Engineer: The target is bacterial large ribosomal subunit protein uL22: MQATAKQTDIKMTPRKLRRVINEVRGKAAADAMRMLKFMPYFAARVVEHNLTAAIANAAQKFGGRAEELKITEIFADESVTLKRARPRAQGRMYKRFKRTSHLTIKLTKN

The starting binder is: SELSEDVEEDAEAIQFYASTLIRYLRSIRRNGEDPNSPENVETLSTLIELFQSSIRRFIRDVREEAEEEEEDD

This is the structural model for those sequences.
């Protein structure tokens, strides 16, 4: 029994996400939630949000509780990096987009 | 050589978790809570684990930088 949560176009590099991901990979979802709440990184908030969604998906799908769920897969993929936008005629300012990430979390019961 | 971003981030994490632990203990005392309640034991255990992990990562990153400098010599 597994449940998944995925977020695309996260405005941070996979390196920043992986520092958080590596701390929680393989943990019970409940333990991971406790750890994430105290991490000082914005990446921890992103992982925490997606873990909360995955736990809710598991509860709906097969009645899983956070104590029974294990983070069996968690990874960040690199997504398309946009080049720095050049200034154009006044009226619009374009922000430069750097490398972004996709985050996937899979929870398994048993 | 230069202090890497990874080593600096690890040191900041060590400081953060130590400070968070102190604030948590002060909160328990201020509120008259039982430090041995299940919730407080779980929280303190989590903070200690994060603190220990940050120290291990700091040591590992420092060692990796020292090894890289020796190879460059």
């Amino acid at each position: 029994m597994q449940a998944t949560a995925k977020q695309t176009d996260i405005k941070m590099t996979p390196r920043k996400l992986r520092r958080v991901i590596n701390e929680v990979r393989g943990k019970a979802a409940a333990d991971a939630m406790r750890m994430l709440k105290f991490m000082p990184y914005f990446a921890a908030r992103v992982v925490e949000h997606n873990l909360t969604a995955a736990i809710a998906n598991a509860a709906q799908k097969f009645g899983g509780r956070a104590e029974e769920l294990k983070i069996t897969e968690i990874f960040a993929d690199e997504s398309v990096t946009l080049k720095r936008a050049r200034p154009r005629a006044q009226g619009r300012m374009y922000k430069r987009f750097k490398r972004t990430s996709h985050l996937t979390i899979k929870l398994t019961k048993n | 050589s230069e202090l890497s971003e990874d080593v600096e981030e690890d040191a900041e994490a060590i400081q953060f978790y130590a400070s968070t632990l102190i604030r948590y203990l002060r909160s328990i005392r201020r509120n008259g809570e039982d430090p041995n309640s299940p919730e407080n034991v779980e929280t303190l255990s989590t903070l200690i684990e994060l603190f220990q992990s940050s120290i291990r990562r700091f040591i590992r990153d420092v060692r990796e930088e020292a090894e890289e400098e020796e190879e460059d010599d």

Analyst: All structures and outcomes here are computed predictions, with no binding measured.

Engineer: What does Tyr17→Leu + Thr43→Met + Glu49→Tyr do to the binder?

Analyst: Predicted affinity is about unchanged, so the starting design remains the incumbent, the best so far. In helix 1, position 17 leaves target Met39 and Pro40 and only grazes Phe38. In helix 2, Met43 keeps threonine's contact with target Phe38, while position 49 trades a salt bridge to target Lys27 for packing on Met35. New contacts elsewhere, including binder Glu2 with target Arg15, may offset the losses.

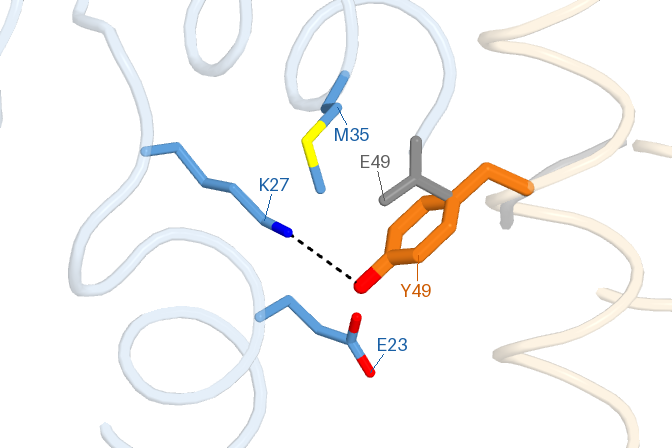
Glu49→Tyr, with the old side chain gray, the new one orange, and target Glu23, Lys27 and Met35 blue. The close-ups each come from a single predicted structure, whose polar contacts are dashed; the text goes by what most predictions agree on, which may be fewer bonds.

Engineer: And Tyr17→Ile alone?

Analyst: The modelled interaction gets weaker, so tyrosine stays. Its ring lies against target Met39 and Pro40, whereas isoleucine just brushes Phe38. A shorter side chain probably cannot cover that patch, a loss the previous design's other swaps may have masked.

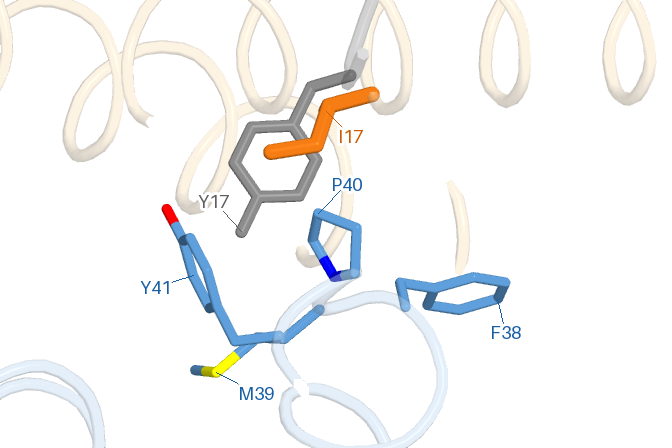
Tyr17→Ile beside target Phe38, Met39, Pro40 and Tyr41.

Engineer: What about Leu47→Met + Asp61→Glu, in helix 2?

Analyst: Predicted affinity decreases, and neither is kept. Met47 still meets target Phe38. Asp61 hardly reaches target Arg19, while Glu61 forms a salt bridge with Arg15. However, binder Asp6 loses its bridge to target Arg19, and binder Glu42 approaches the like-charged target Asp31, which may outweigh that gain.

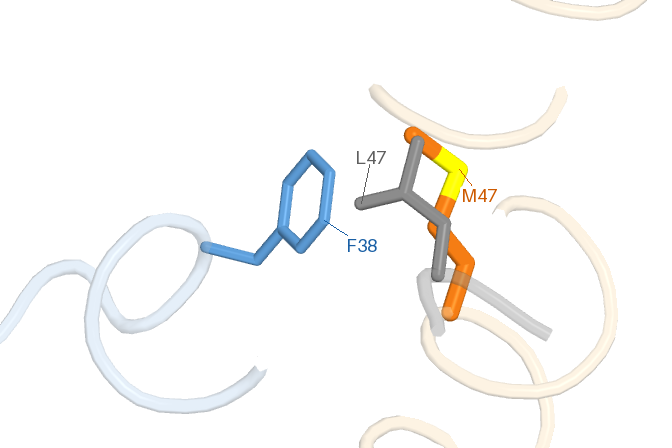
Leu47→Met beside target Phe38.

Engineer: How does Leu47→Pro + Arg57→Lys fare?

Analyst: It is far less likely to bind, by the model, and is dropped. No reliable pose emerges. In the incumbent, Leu47 rests on target Phe38, and Arg57 pairs with target Glu23 and hydrogen-bonds to Tyr41. Proline lacks the backbone NH a helix needs, so it may disrupt helix 2, though its effect is not isolated.

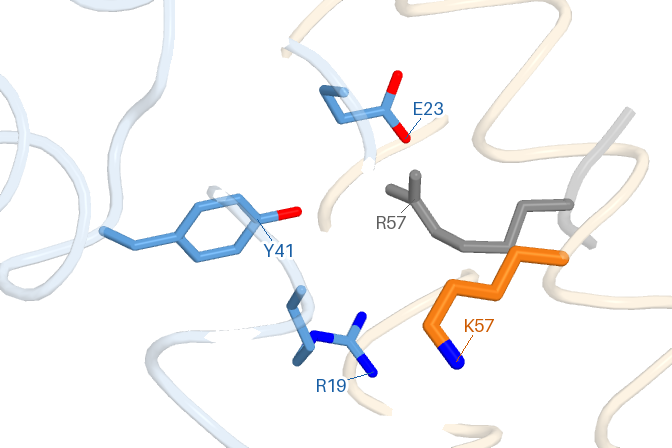
Arg57→Lys with target Arg19, Glu23 and Tyr41.

Engineer: What happens with Glu42→Arg + Leu50→Phe + Arg57→Lys?

Analyst: The predicted effect is strongly negative, and the incumbent stands. The binder cannot be placed with confidence, so only the old contacts offer clues. Arg42 would turn a salt bridge with target Arg34 into repulsion, and Phe50 might crowd target Met35 and Met39, where leucine fits. Any of the swaps could contribute.

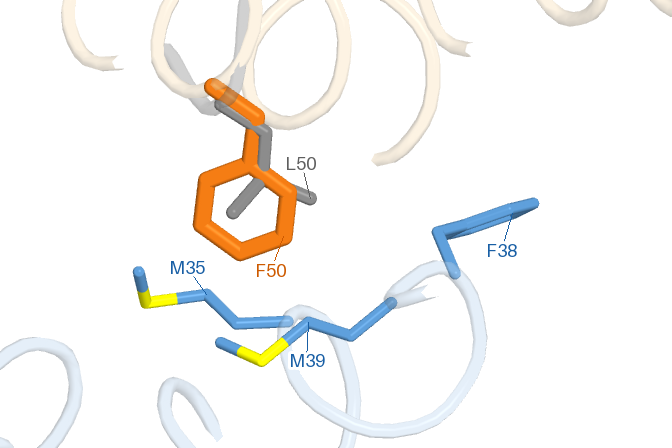
Leu50→Phe laid onto the earlier design's pose, with target Met35, Phe38 and Met39.

Engineer: And Asp10→Leu, in helix 1?

Analyst: Predicted affinity decreases sharply, so aspartate stays. Asp10 forms a salt bridge with target Arg19, which leucine cannot do, and the variant has no dependable pose. That charge pair probably helps anchor the helix.

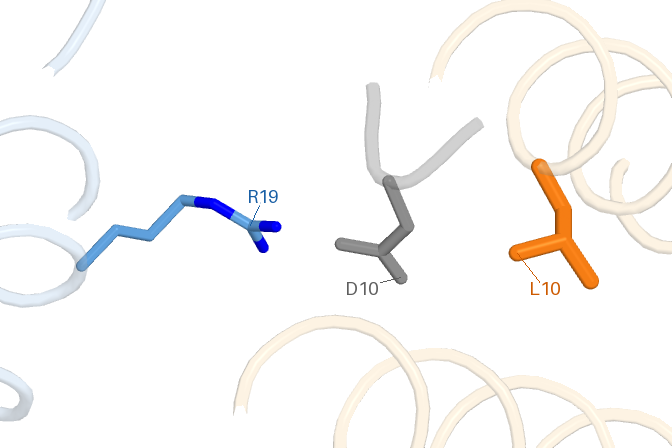
Asp10→Leu overlaid on the earlier design's pose, with target Arg19.

Engineer: What about its neighbor, Glu9→Leu?

Analyst: This design is predicted to bind more tightly and becomes the incumbent. Salt bridges to target Arg15 and Arg19 give way to packing against Arg19. Arginine has a hydrocarbon stem as well as a charged tip, so leucine may cover the stem while nearby binder acids satisfy the charge.

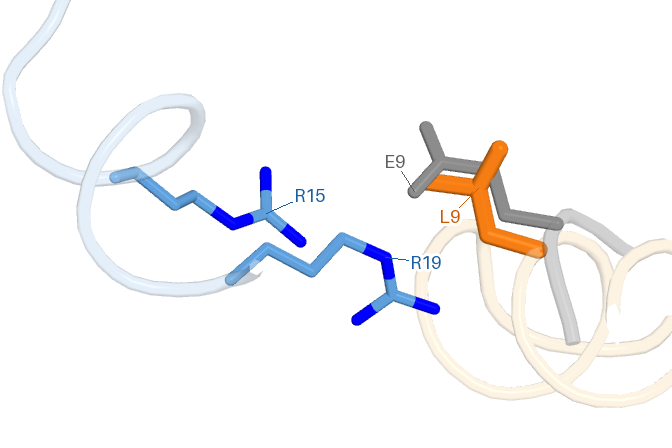
Glu9→Leu with target Arg15 and Arg19.

Engineer: From there, what does Asn31→Arg + Glu42→Leu + Thr43→Ser do?

Analyst: The modelled interaction gets stronger, and all three carry forward. Position 31, in helix 1, has no lasting target contact either way. Leu42 gives up the salt bridge to target Arg34 but still packs against it, and Ser43 stays on target Phe38. Leucine may again suit an arginine's stem, but no single swap can take the credit.

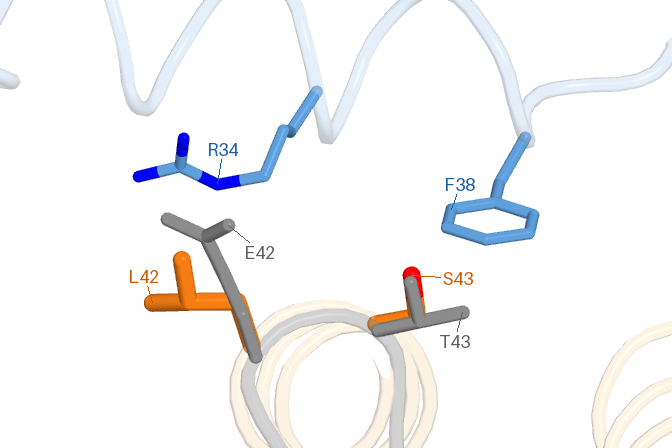
Glu42→Leu + Thr43→Ser with target Arg34 and Phe38.

Engineer: How about Arg57→Asn + Glu69→Leu?

Analyst: The predicted effect is neutral, and neither is adopted. Asn57 replaces the salt bridge to target Glu23 with a hydrogen bond, but also removes a positive charge near target Arg19, so the changes may cancel. Position 69, late in helix 2, engages the target in neither form.

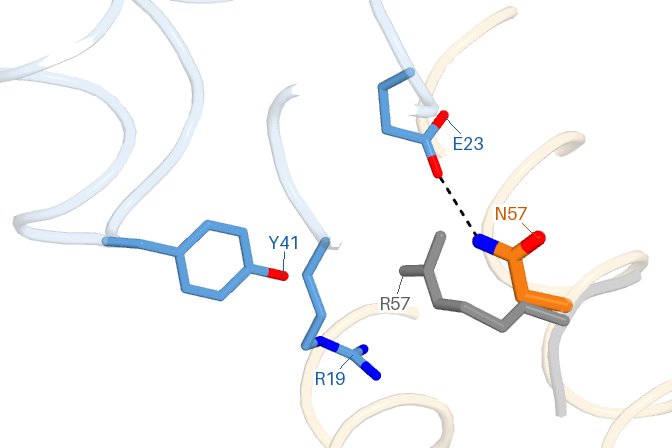
Arg57→Asn with target Arg19, Glu23 and Tyr41.

Engineer: And Leu47→Ile + Glu49→Ala + Ser53→Met?

Analyst: It is predicted to bind more weakly, so the incumbent holds. Ile47 remains on target Phe38, but Ala49 loses the salt bridge to target Lys27, and Met53 exchanges a hydrogen bond to target Glu23 for packing on Glu23 and Met35. The added packing may not repay the lost polar contacts.

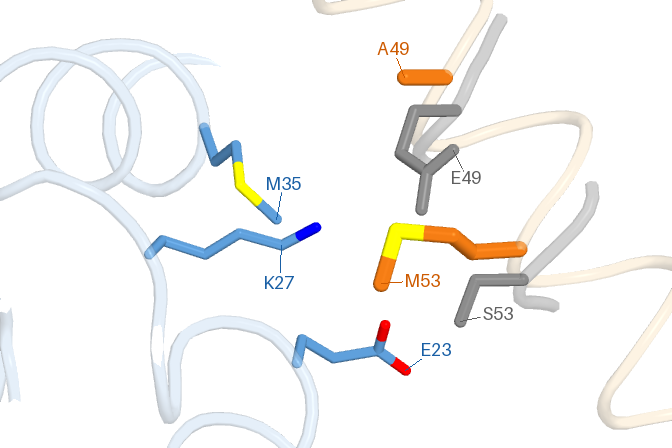
Ser53→Met + Glu49→Ala with target Glu23, Lys27 and Met35.

Engineer: What comes of Leu9→Glu + Phe51→Leu?

Analyst: Predicted affinity stays about level, and the incumbent is retained. Position 9 goes from packing on target Arg19 to a salt bridge with it, while position 51 has no stable target contact before or after. Since this reverses an earlier gain, either Leu51 compensates or leucine's advantage at position 9 depends on context. The contacts do not say which.

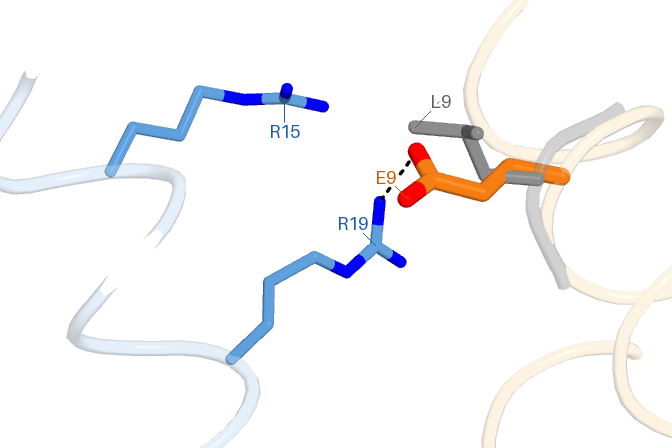
Leu9→Glu with target Arg15 and Arg19.

Engineer: What does Phe16→His + Thr46→Ser give?

Analyst: Predicted affinity increases, making this the incumbent. In helix 1, His16 keeps a ring against target Pro40 and adds a hydrogen bond to the backbone of Phe38, which phenylalanine's side chain cannot make. In helix 2, the smaller Ser46 retains target Arg34 and Met35 but lets go of Phe38. Binder Glu2 also gains a backbone hydrogen bond with target Arg15. The histidine's bond is a plausible cause, though the swaps are not separated.

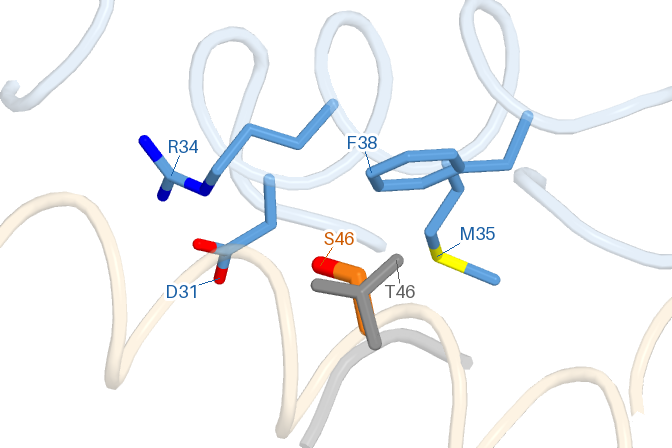
Thr46→Ser with target Asp31, Arg34, Met35 and Phe38.

Engineer: And Leu21→Ile?

Analyst: The modelled interaction is about as strong as before, so leucine stays. Neither side chain at this helix 1 position holds a target contact. Binder Leu50 picks up packing on target Glu23, without evident benefit.

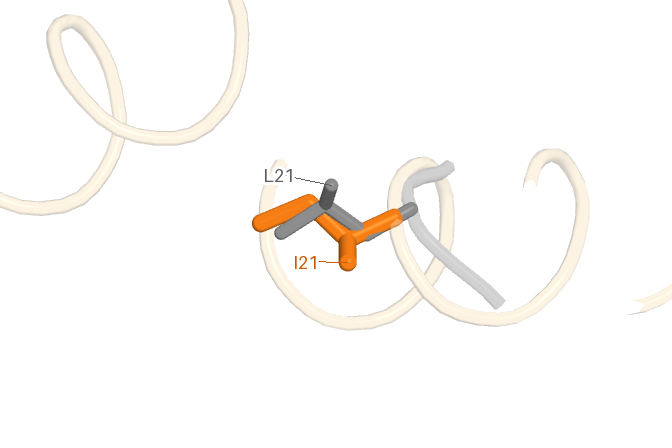
Leu21→Ile, with no target residue close enough to draw.

Engineer: What about Asp73→Gln?

Analyst: It is about as likely to bind, by the model, and is not kept. This terminal loop residue has no consistent target partner, so its charge probably matters little.

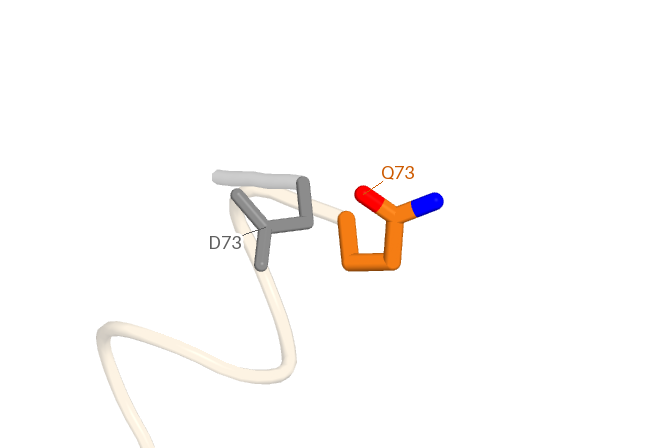
Asp73→Gln, with no target residue near enough to show.

Engineer: How does Leu9→Ile + Leu50→Phe + Ser53→Phe fare?

Analyst: The modelled interaction gets much weaker, and the design is set aside. It has no trustworthy pose. In the incumbent, these positions meet target Arg19, the Met35 and Met39 pair, and Glu23, respectively. Large rings a helical turn apart may overfill the interface, and Phe53 cannot make serine's hydrogen bond. Both designs containing Phe50 fall steeply, but always alongside other swaps.

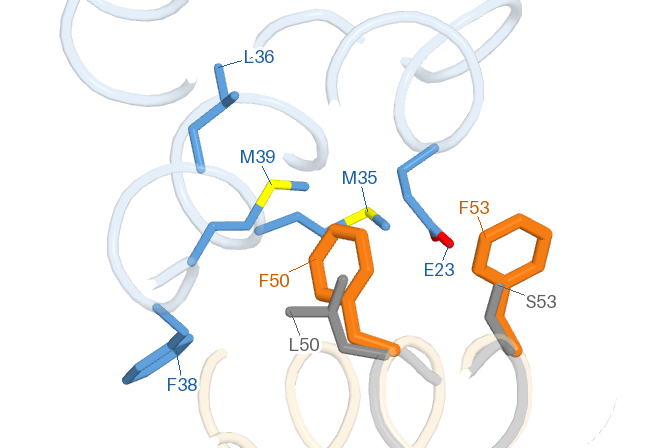
Leu50→Phe + Ser53→Phe laid onto the earlier design's pose, with target Glu23, Met35, Leu36, Phe38 and Met39.

Engineer: And Ser37→Asp + Phe58→Tyr + Asp72→Asn?

Analyst: This design is predicted to bind far more weakly, so none carries forward. No convincing pose appears, yet binder Ser37, in a loop, and Phe58 and Asp72, in helix 2, have no persistent target contacts to lose. The contacts do not explain this result.

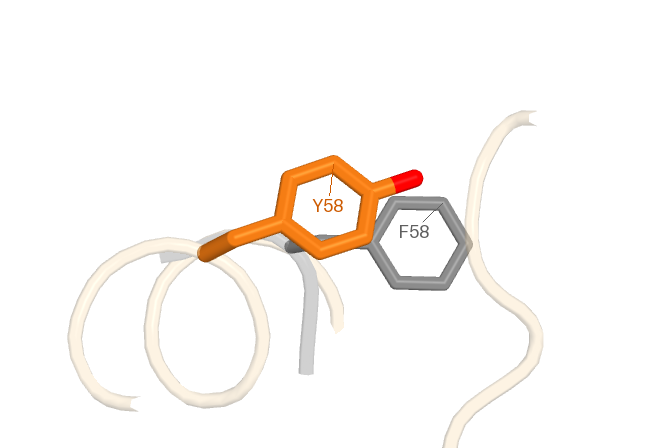
Phe58→Tyr overlaid on the earlier design's pose, with no target residue close enough to draw.

Engineer: What does Gln52→Arg do?

Analyst: Predicted affinity is essentially unchanged, and glutamine stays. Neither residue at this helix 2 position settles against the target.

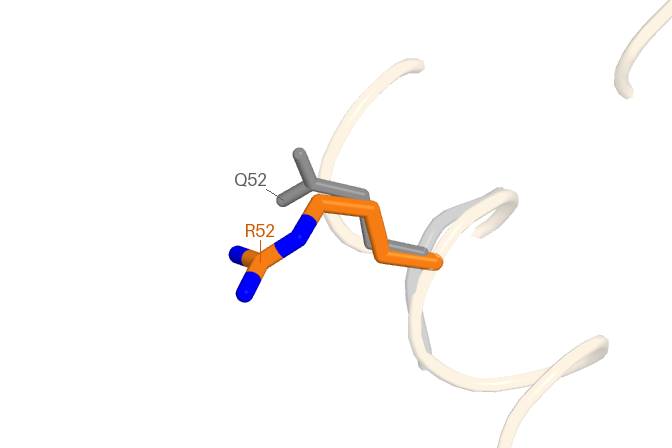
Gln52→Arg, with no target residue within drawing range.

Engineer: Which design is best overall?

Analyst: The one carrying Glu9→Leu + Phe16→His + Asn31→Arg + Glu42→Leu + Thr43→Ser + Thr46→Ser, which is predicted to bind far more tightly than the start: SELSEDVELDAEAIQHYASTLIRYLRSIRRRGEDPNSPENVLSLSSLIELFQSSIRRFIRDVREEAEEEEEDD

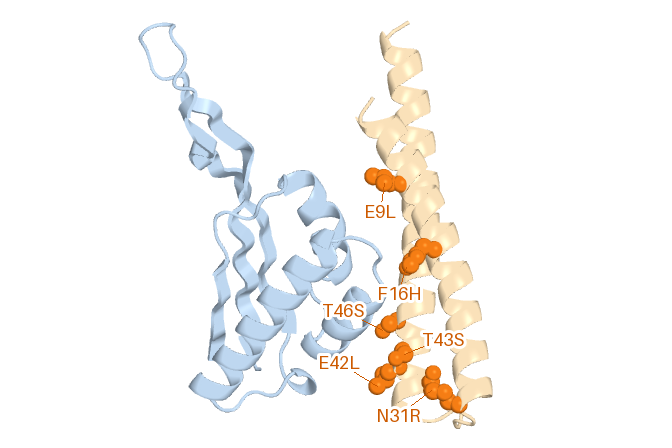
The final complex, with the target pale blue, the binder pale orange, and side chains that differ from the start as orange spheres.

Engineer: So what does this target want from a binder?

Analyst: The predictions favor a snug cover for the target's nonpolar Met35, Phe38, Met39 and Pro40. Binder Thr20, Tyr24, Ser43 and Leu47 gather around Phe38, and binder Leu50 spans the methionines. Rings suit positions 16 and 17, with Tyr17 reaching target Met39 and Pro40, and His16 adding a hydrogen bond to the target backbone. Small serines suffice at 43 and 46.

Around that patch, they favor matched polar partners: binder acids at 5, 6 and especially 10 for the target's Arg15 and Arg19 region, Glu49 for target Lys27, and hydrogen-bond donors at 53 and 57 for target Glu23. Not every salt bridge is needed, since leucines at 9 and 42 can lie against target arginines.

They disfavor replacing binder Asp10 with leucine or Tyr17 with isoleucine. Less certainly, because those swaps come in groups, they argue against proline within helix 2, a positive charge at 42, and bulky side chains at 50 and 53.